The target's sequence comes first: MHYVYILQSQTDREKYYVGLTDNIERRLGQHNHSPTCNYTKKYAPWELRMYLAFKDRQKASEFEVYLKSPSGKAFLQKRLI
The starting antibody's heavy-chain and light-chain variable domains follow: VH: DVKLVESGGGLVKLGGSLKLSCAASGFTYSFADSSWVRQTPEKRLELVATIVFGDDGTYHPDTMKGRFTISRDNAKNTLYLQMSSLKSEDTALYYCARFVSGSDIDMSYWGQGTTLTVSS VL: DVVMTQTPLSLPVSLGDPASISCRSSQSLDDNFYETSLHWYLQKPGQSPKLLIYKVSNRASGVPDKFSGSGSGTDFTLKISRVEAEDQGVYFCSQQYQYPFTFGGGTKLEIK

Predicted starting complex, target first:
């Protein structure tokens, strides 16, 4: 299974992060303990808000790309959080 | 290996119409936002229209309203731009572009462009 | 629409000298959900634009570390530490924060 996940910052409740992984627990731990991105480091620690599970890796990737667009952000704000 | 190929450009008289096409191959993000961007003779870049994933919503600059229609055929992985009421300021090189942002990728893909010349 | 104002429009530079390009947006590009969607493109003569810097400060794949980006809010800067002949072309900033996506007017960098 491939997961498109949404995190919410514990230090700034208005901050979110969208990602793709095969293992949510491992990836959340990386964001909180070994961040590789300045954004996720700045607003750590994170908590899991929700996720969508996909059998098809390509569909998961396409949906992540959508959520990171301005139209996908509007959908995310209205429907997913 | 991503490839975007624009076609359909040419010489058109003032007030005329033309339809541009962009065939995409090798790109797994066919449902991402797809755009037409033009480059004027002065080398300025202007987004002409964007079509978005899912609901086929469209966006364009305030100055482009009503004359241009973006559409796509997902089965053919082809993007279209229907242009009408062409003006001299529409003379430009028209690019098909895809802007992609994901967990481990931030990319943009541009074709080589197709030229529209609007003559009096 | 978000207006992107780029300065200078023409940038002649001696070989090996540093260069700096400014980009200002008509409204803040700060985002509660994502890194700031401010990008830089380089268009070399006869080529399509190519992504150089994304999300203010991240270099695209294959871009040398002499290129760096910085800024926040409405003010952004691209810097080149040592200009070489292959760096010539037109540099564009772009916002992808909201539709329609918009571009700066471009900066033509030339070796003088």

The target is a sequence from Excinuclease ABC subunit C of an Omnitrophica bacterium, possibly one domain of it. This protein is best known as a DNA-cutting enzyme of nucleotide excision repair. Antibody residues are numbered straight along each chain. The binding effects described here are computed, not measured, and the structures are computed models too.

The site has two sides. The heavy chain faces a helix of the target around Gln58 to Lys68, which mixes an acidic patch, Glu62 and Glu64, with the greasier Val65 and Tyr66. The light chain covers target Tyr16, Tyr39 and Lys73, and reaches Pro70. In the starting model, heavy-chain Phe31 and Phe53 rest on this helix, while light-chain Phe33 sits among Tyr16, Lys73, Leu76, Gln77 and Ile81. The starting design is the incumbent, the design each variant has to beat.

## Trial 1

The substitutions are heavy-chain Phe53Leu/Ser103Tyr. Phe53 lies against target Tyr66. Ser103 hydrogen-bonds to target Glu64 through both its backbone and its side chain.

The pair ranks worse, and the incumbent stays. The model finds no trustworthy pose for the variant, so there are no new contacts to read. One plausible reason is that tyrosine is too bulky for the place where a small serine meets Glu64, but the two changes are not separated.

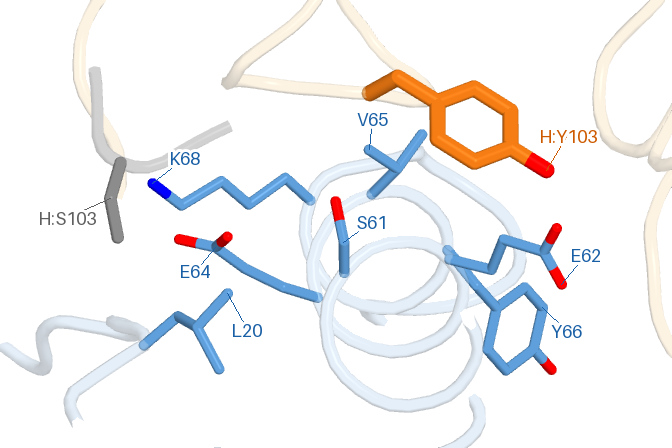
Heavy-chain Ser103Tyr, with the old side chain in gray, the new one in orange and target residues including Glu64, Val65 and Lys68 in blue; the variant is laid onto the earlier design's pose. These views use one predicted model apiece and draw its polar contacts as dashes; only those that persist from model to model count as bonds in the text.

## Trial 2

Next come heavy-chain Asp56Gly and light-chain Glu35Asp. Asp56 has no steady contact with the target; Glu35 rests on target Tyr39.

The calculation calls this neutral, so the incumbent is kept. Asp35 still touches Tyr39 and adds a side-chain hydrogen bond to that residue's backbone. Aspartate is an acid like glutamate, only shorter, which probably explains why so little changes.

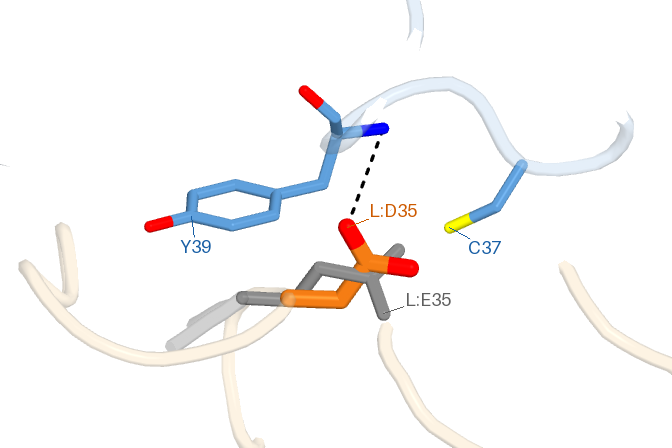
Light-chain Glu35Asp beside target Cys37 and Tyr39.

## Trial 3

Two light-chain substitutions follow, Phe33Leu/Ser37Tyr. Phe33 is the residue surrounded by target Tyr16, Lys73, Leu76, Gln77 and Ile81. Ser37 touches nothing steadily.

This variant is a poorer predicted binder and is set aside. Again no reliable pose emerges. Leucine lacks the flat aromatic ring that phenylalanine offers Tyr16, which may contribute, though Ser37Tyr could matter too.

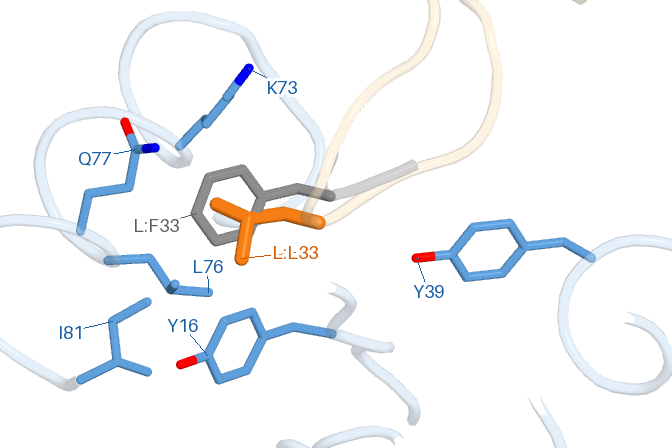
Light-chain Phe33Leu, with target Tyr16, Tyr39, Lys73, Leu76, Gln77 and Ile81.

## Trial 4

Here heavy-chain Ile105Thr joins light-chain Glu35Asp/Tyr97Lys. Ile105 makes no steady contact, Glu35 rests on target Tyr39, and Tyr97 only grazes Pro70 and Lys73.

The combination is disfavored by the calculation, and the incumbent holds. The model commits to no pose. Lysine near the target's Lys73 would place two positive charges close together, a possible cost, but three changes at once leave the cause open.

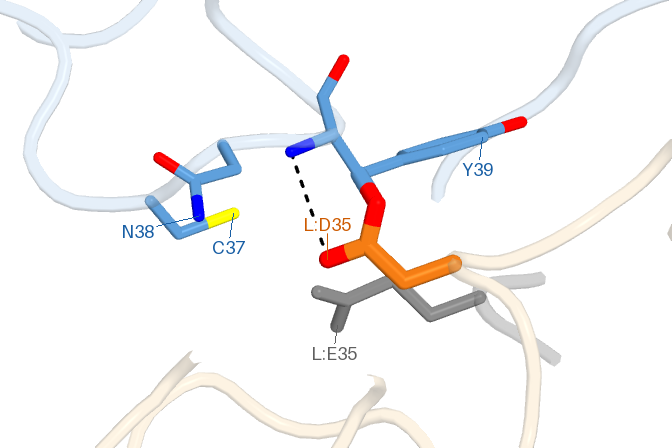
Light-chain Glu35Asp near target Cys37, Asn38 and Tyr39.

## Trial 5

Now the same set without the lysine: heavy-chain Ile105Thr and light-chain Glu35Asp. The old residues are as before, Ile105 without a steady contact and Glu35 on target Tyr39.

It still ranks worse, so Tyr97Lys is not needed for a loss. Nothing is carried forward. Glu35Asp was neutral beside Asp56Gly, which turns suspicion toward Ile105Thr in this background. With no dependable pose, the contacts cannot say why.

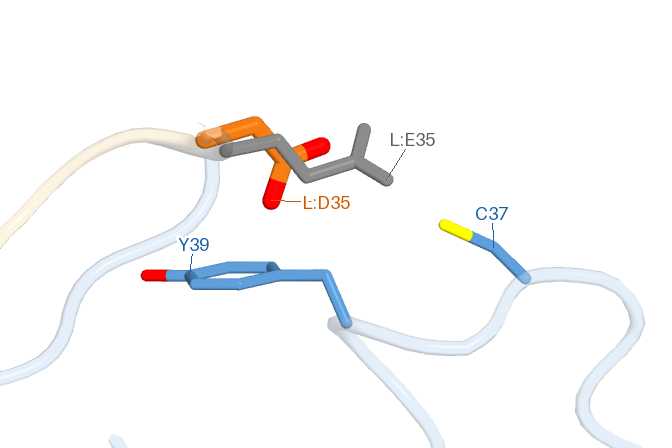
Light-chain Glu35Asp with target Cys37 and Tyr39, the variant laid onto the earlier design's pose.

## Trial 6

Three light-chain substitutions arrive together: Tyr34Phe/Glu35Asp/Ser37Asp. Tyr34 lies on target Val18, Lys68 and Lys73, and its side chain hydrogen-bonds to the backbone of Leu67. Glu35 rests on Tyr39, and Ser37 is idle.

The trio ranks far better, and all three become part of the incumbent. Phe34 now sits on target Tyr16, Lys73, Leu76 and Gln77, while Asp37 forms a salt bridge with Lys73. Asp31 gives up its own salt bridge to that lysine. A negative charge at 37 suits a positive lysine, a likely part of the gain, but no variant isolates it from Tyr34Phe.

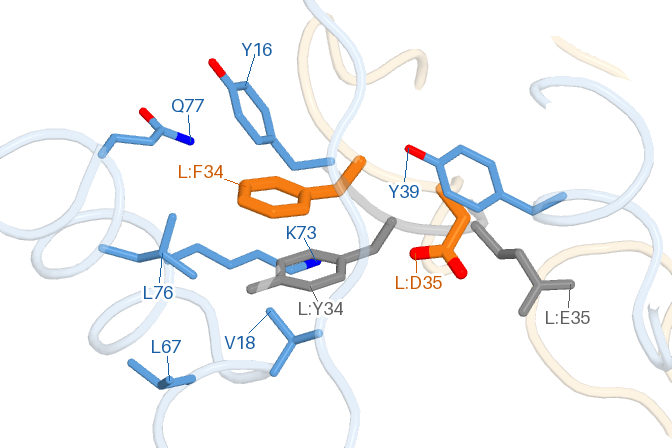
Light-chain Tyr34Phe/Glu35Asp, with target residues including Tyr16, Tyr39, Leu67 and Lys73.

## Trial 7

The heavy chain takes Gly54Phe/Ile105Thr. Gly54 has no steady contact, and Ile105 just grazes target Val65.

The pair is predicted to be beneficial, and both changes are carried forward. Phe54 takes over target Tyr66 as neighboring Phe53 lets go of it; Ser103 loses its backbone hydrogen bond to Glu64. An aromatic ring against a tyrosine is a sensible source of the gain. Thr105 touches nothing steadily, and its share is unknown.

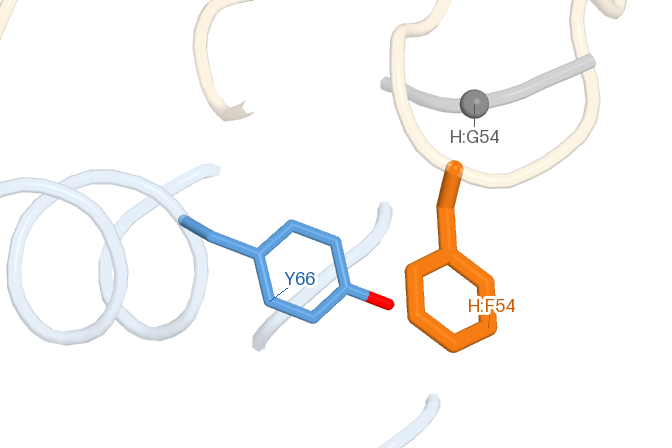
Heavy-chain Gly54Phe beside target Tyr66.

## Trial 8

Heavy-chain Gly102Ile is combined with light-chain Asp31Glu/Phe33Trp. The backbones of Gly102 and Asp31 hydrogen-bond to target Lys68 and Lys15. Phe33 lies on Tyr16 and Gln77, with backbone hydrogen bonds to Tyr16 and Tyr39.

The set is predicted to be harmful, and the incumbent survives. Yet Ile102 gains packing on Glu64 and Val65, Trp33 keeps its contacts and adds Ile81, and Glu31 keeps its hydrogen bond. These contacts don't explain the loss.

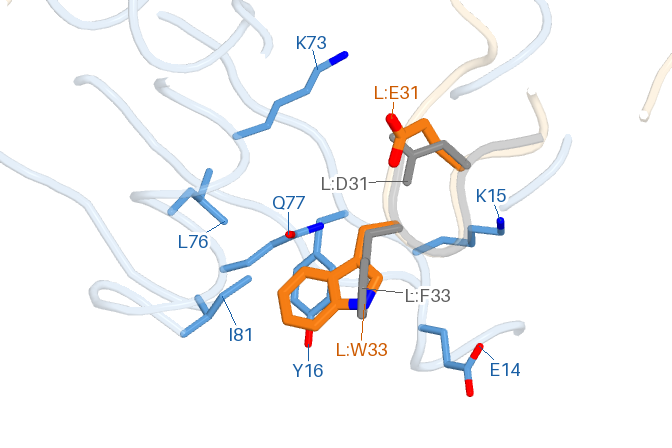
Light-chain Phe33Trp/Asp31Glu, with target residues including Lys15, Tyr16, Lys73 and Ile81.

## Trial 9

Two heavy-chain aromatics change: Phe31Ile/Phe54Gly. Phe31 lies on target Glu62 and Phe54 on Tyr66.

The variant ranks worse and goes no further. Ile31 still reaches Glu62, but Gly54 touches nothing steadily. Glycine has no side chain to cover Tyr66, the likeliest visible cause, though Phe31Ile may add to it.

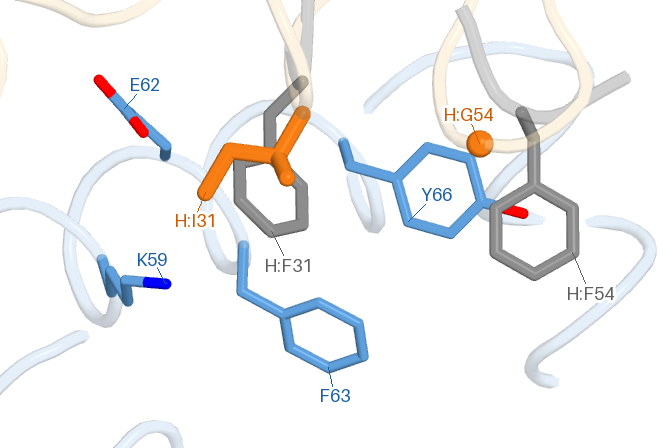
Heavy-chain Phe31Ile/Phe54Gly, with target Lys59, Glu62, Phe63 and Tyr66.

## Trial 10

The substitutions are heavy-chain Ala32Gly and light-chain Phe101Tyr. Ala32 has no steady contact; Phe101 rests on target Pro70.

Together they make a better predicted binder, and both join the incumbent. Gly32 gains a backbone hydrogen bond to target Glu62, and Tyr101 keeps its place on Pro70. The new hydrogen bond may explain the improvement, but the two changes are not tested apart.

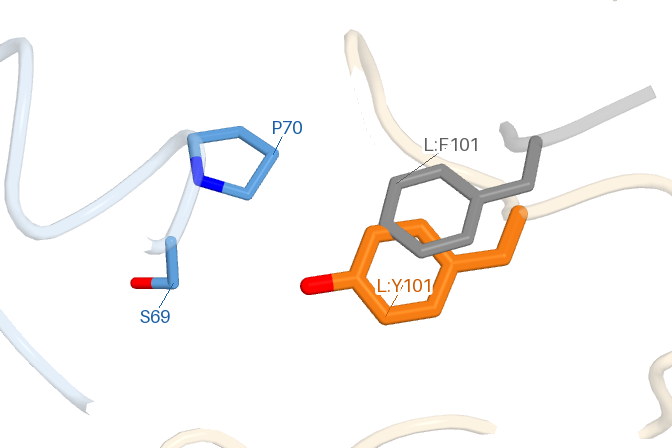
Light-chain Phe101Tyr near target Ser69 and Pro70.

## Trial 11

Heavy-chain Gly32Ala meets light-chain Phe34Trp/Asp37Ser. Gly32 has its backbone hydrogen bond to target Glu62, Phe34 sits on Tyr16, Lys73, Leu76 and Gln77, and Asp37 pairs with Lys73.

The calculation strongly disfavors this trio, and the incumbent remains. The whole pose shifts: Trp34 moves onto target Leu67 and Lys68, Ala32 lies on Val65, and Ser37 touches nothing steadily. Uncharged serine cannot replace the salt bridge to Lys73, probably one cost among several.

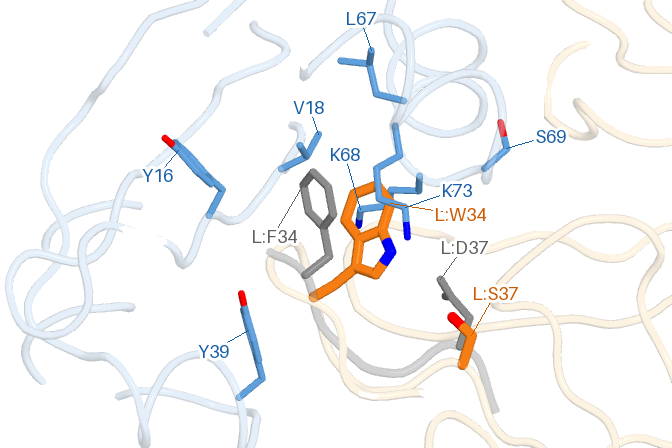
Light-chain Phe34Trp/Asp37Ser, with target residues including Tyr16, Leu67, Lys68 and Lys73.

## Trial 12

Heavy-chain Phe31Asn/Ser101Thr is paired with light-chain Tyr101Phe. Phe31 covers target Lys59, Glu62 and Phe63 and has a backbone hydrogen bond to Glu62. Ser101 grazes Lys68, and Tyr101 rests on Pro70.

The result ranks far worse and is dropped. Asn31 keeps only Glu62, through packing and a side-chain hydrogen bond. Thr101 makes only passing contacts, and Phe101 stays on Pro70. Small, polar asparagine probably covers this patch less well than phenylalanine.

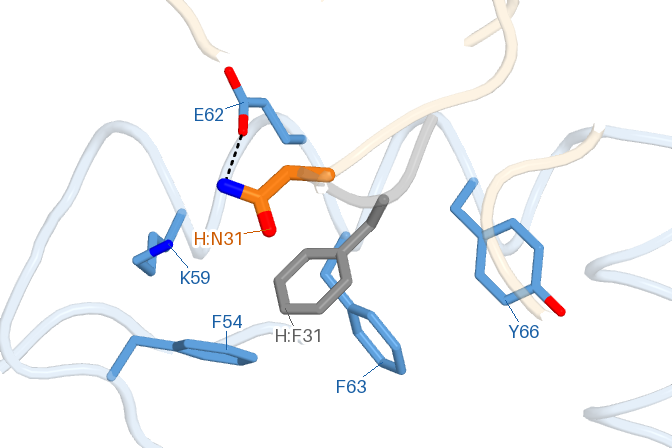
Heavy-chain Phe31Asn, with target residues including Lys59, Glu62 and Phe63.

## Trial 13

Now heavy-chain Tyr29Leu and light-chain Tyr97Lys. Both tyrosines make only light contact, with target Glu62 and Pro70 respectively.

This is predicted to be deleterious, and the incumbent is unchanged. Leu29 has no steady contact, and Lys97 still just brushes Pro70. Elsewhere, Thr28 and Tyr99 gain hydrogen bonds to target Glu62 and Ser71, while light-chain Lys55 comes near Lys73. That last meeting of like charges may hurt, but the contacts give no clear account.

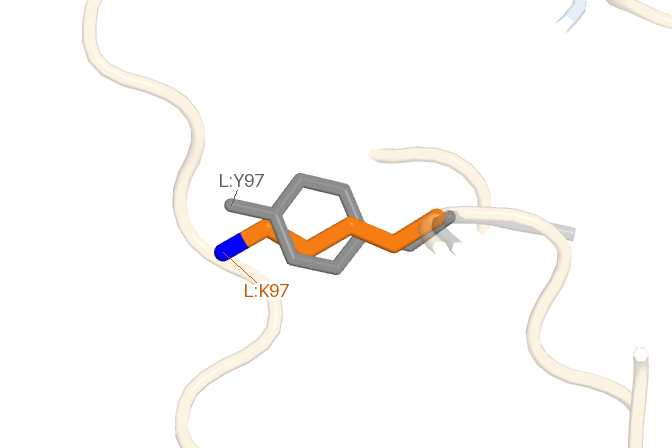
Light-chain Tyr97Lys, with no target residue close enough to be drawn.

## Trial 14

Heavy-chain Phe31Leu is tried with light-chain Tyr101Thr. Phe31 again covers target Lys59, Glu62 and Phe63, and Tyr101 rests on Pro70.

The pair is a much poorer predicted binder, and neither change is kept. Leu31 and Thr101 both end without steady contacts, though heavy-chain Tyr29 now packs against target Gln58. Losing two aromatic rings at once is a reasonable explanation; which loss matters more stays unresolved.

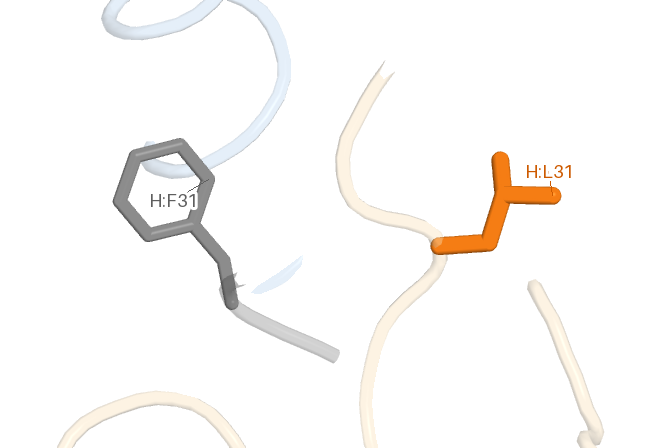
Heavy-chain Phe31Leu, the old binder laid onto the new pose, with no target residue close enough to be drawn.

## Trial 15

Heavy-chain Met107Lys accompanies light-chain Tyr97Lys. Met107 grazes target Ser61, and Tyr97 brushes Pro70.

The calculation predicts a strongly harmful effect, so the incumbent stands. The pose shifts, Lys107 finds no steady contact, and Lys97 still only brushes Pro70. Heavy-chain Asp104 loses its salt bridge with target Arg27, a plausible cost, though neither lysine can be blamed alone.

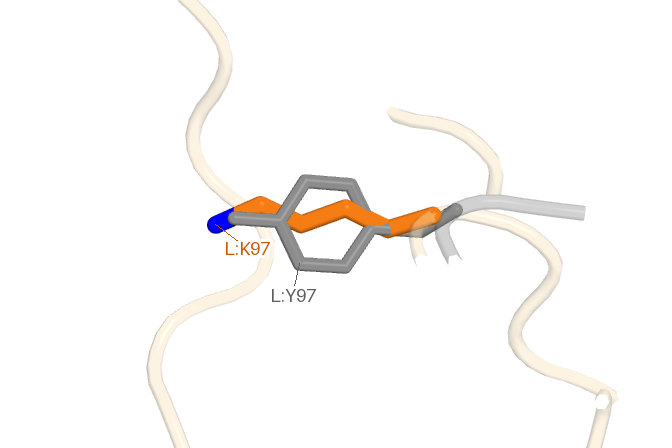
Light-chain Tyr97Lys, with no target residue close enough to be drawn.

## Trial 16

The substitutions are heavy-chain Phe54Ile/Ser101Arg and light-chain Asp35Ser. Phe54 covers target Phe63, Tyr66 and Phe75; Ser101 grazes Lys68; Asp35 rests on Tyr39.

The trio ranks far worse, and the incumbent is retained. Arg101 does gain a side-chain hydrogen bond to the backbone of Lys68 and packs there and on Ser69. Ile54, however, keeps only Tyr66, and Ser35 barely meets Tyr39. Isoleucine has no aromatic ring to spread over the target's Phe63 and Phe75, which may outweigh the arginine's gains.

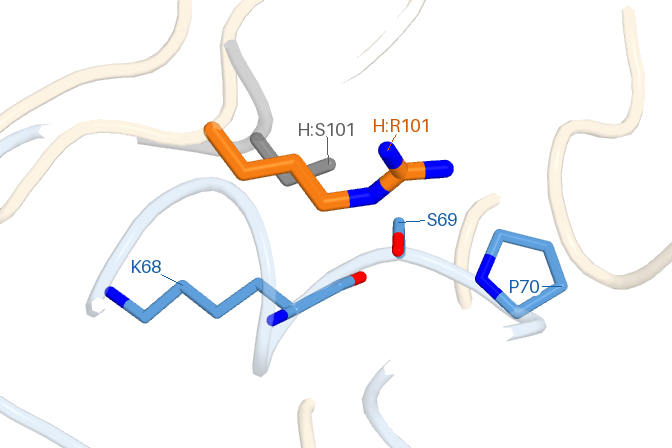
Heavy-chain Ser101Arg, with target Lys68, Ser69 and Pro70.

## Where the design ends up

The overall best is the design from Trial 10, and it ranks far better than the start. It carries heavy-chain Ala32Gly/Gly54Phe/Ile105Thr and light-chain Tyr34Phe/Glu35Asp/Ser37Asp/Phe101Tyr: VH: DVKLVESGGGLVKLGGSLKLSCAASGFTYSFGDSSWVRQTPEKRLELVATIVFFDDGTYHPDTMKGRFTISRDNAKNTLYLQMSSLKSEDTALYYCARFVSGSDTDMSYWGQGTTLTVSS VL: DVVMTQTPLSLPVSLGDPASISCRSSQSLDDNFFDTDLHWYLQKPGQSPKLLIYKVSNRASGVPDKFSGSGSGTDFTLKISRVEAEDQGVYFCSQQYQYPYTFGGGTKLEIK

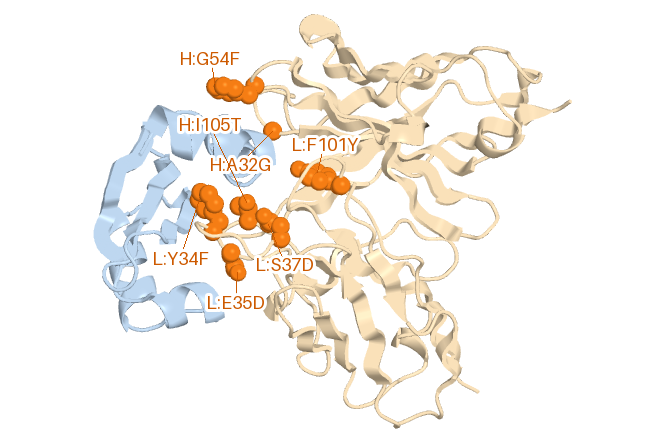
The whole final complex, target in pale blue and binder in pale orange, with side chains that differ from the start as orange spheres.

## What this target wants

On the heavy chain, the predictions favor aromatic rings at 31 and 54. Phe31 covers target Lys59, Glu62 and Phe63, and isoleucine, asparagine and leucine all rank worse there, though always in company. Phe54 covers Phe63, Tyr66 and Phe75; glycine and isoleucine fare worse, with the same caveat. Glycine at 32 is favored over alanine in both combinations that test it. Near the target's acidic patch, Arg98 pairs with Glu62, while Asp104 pairs with Arg27.

On the light chain, phenylalanine looks best at 33 and 34, against target Tyr16 and its neighbors; the alternatives at both positions rank worse, but never alone. Acids suit Lys73, which pairs with Asp31 and Asp37. At 35, either acid seems acceptable beside Tyr39. At 101, an aromatic ring on Pro70 is sensible, with tyrosine tentatively ahead of phenylalanine.

What to avoid is less certain. Lysine at light-chain 97 appears in three losing combinations, yet is never tested alone. Thr105 loses in one background and sits in the winner in another, so its value seems to depend on its surroundings.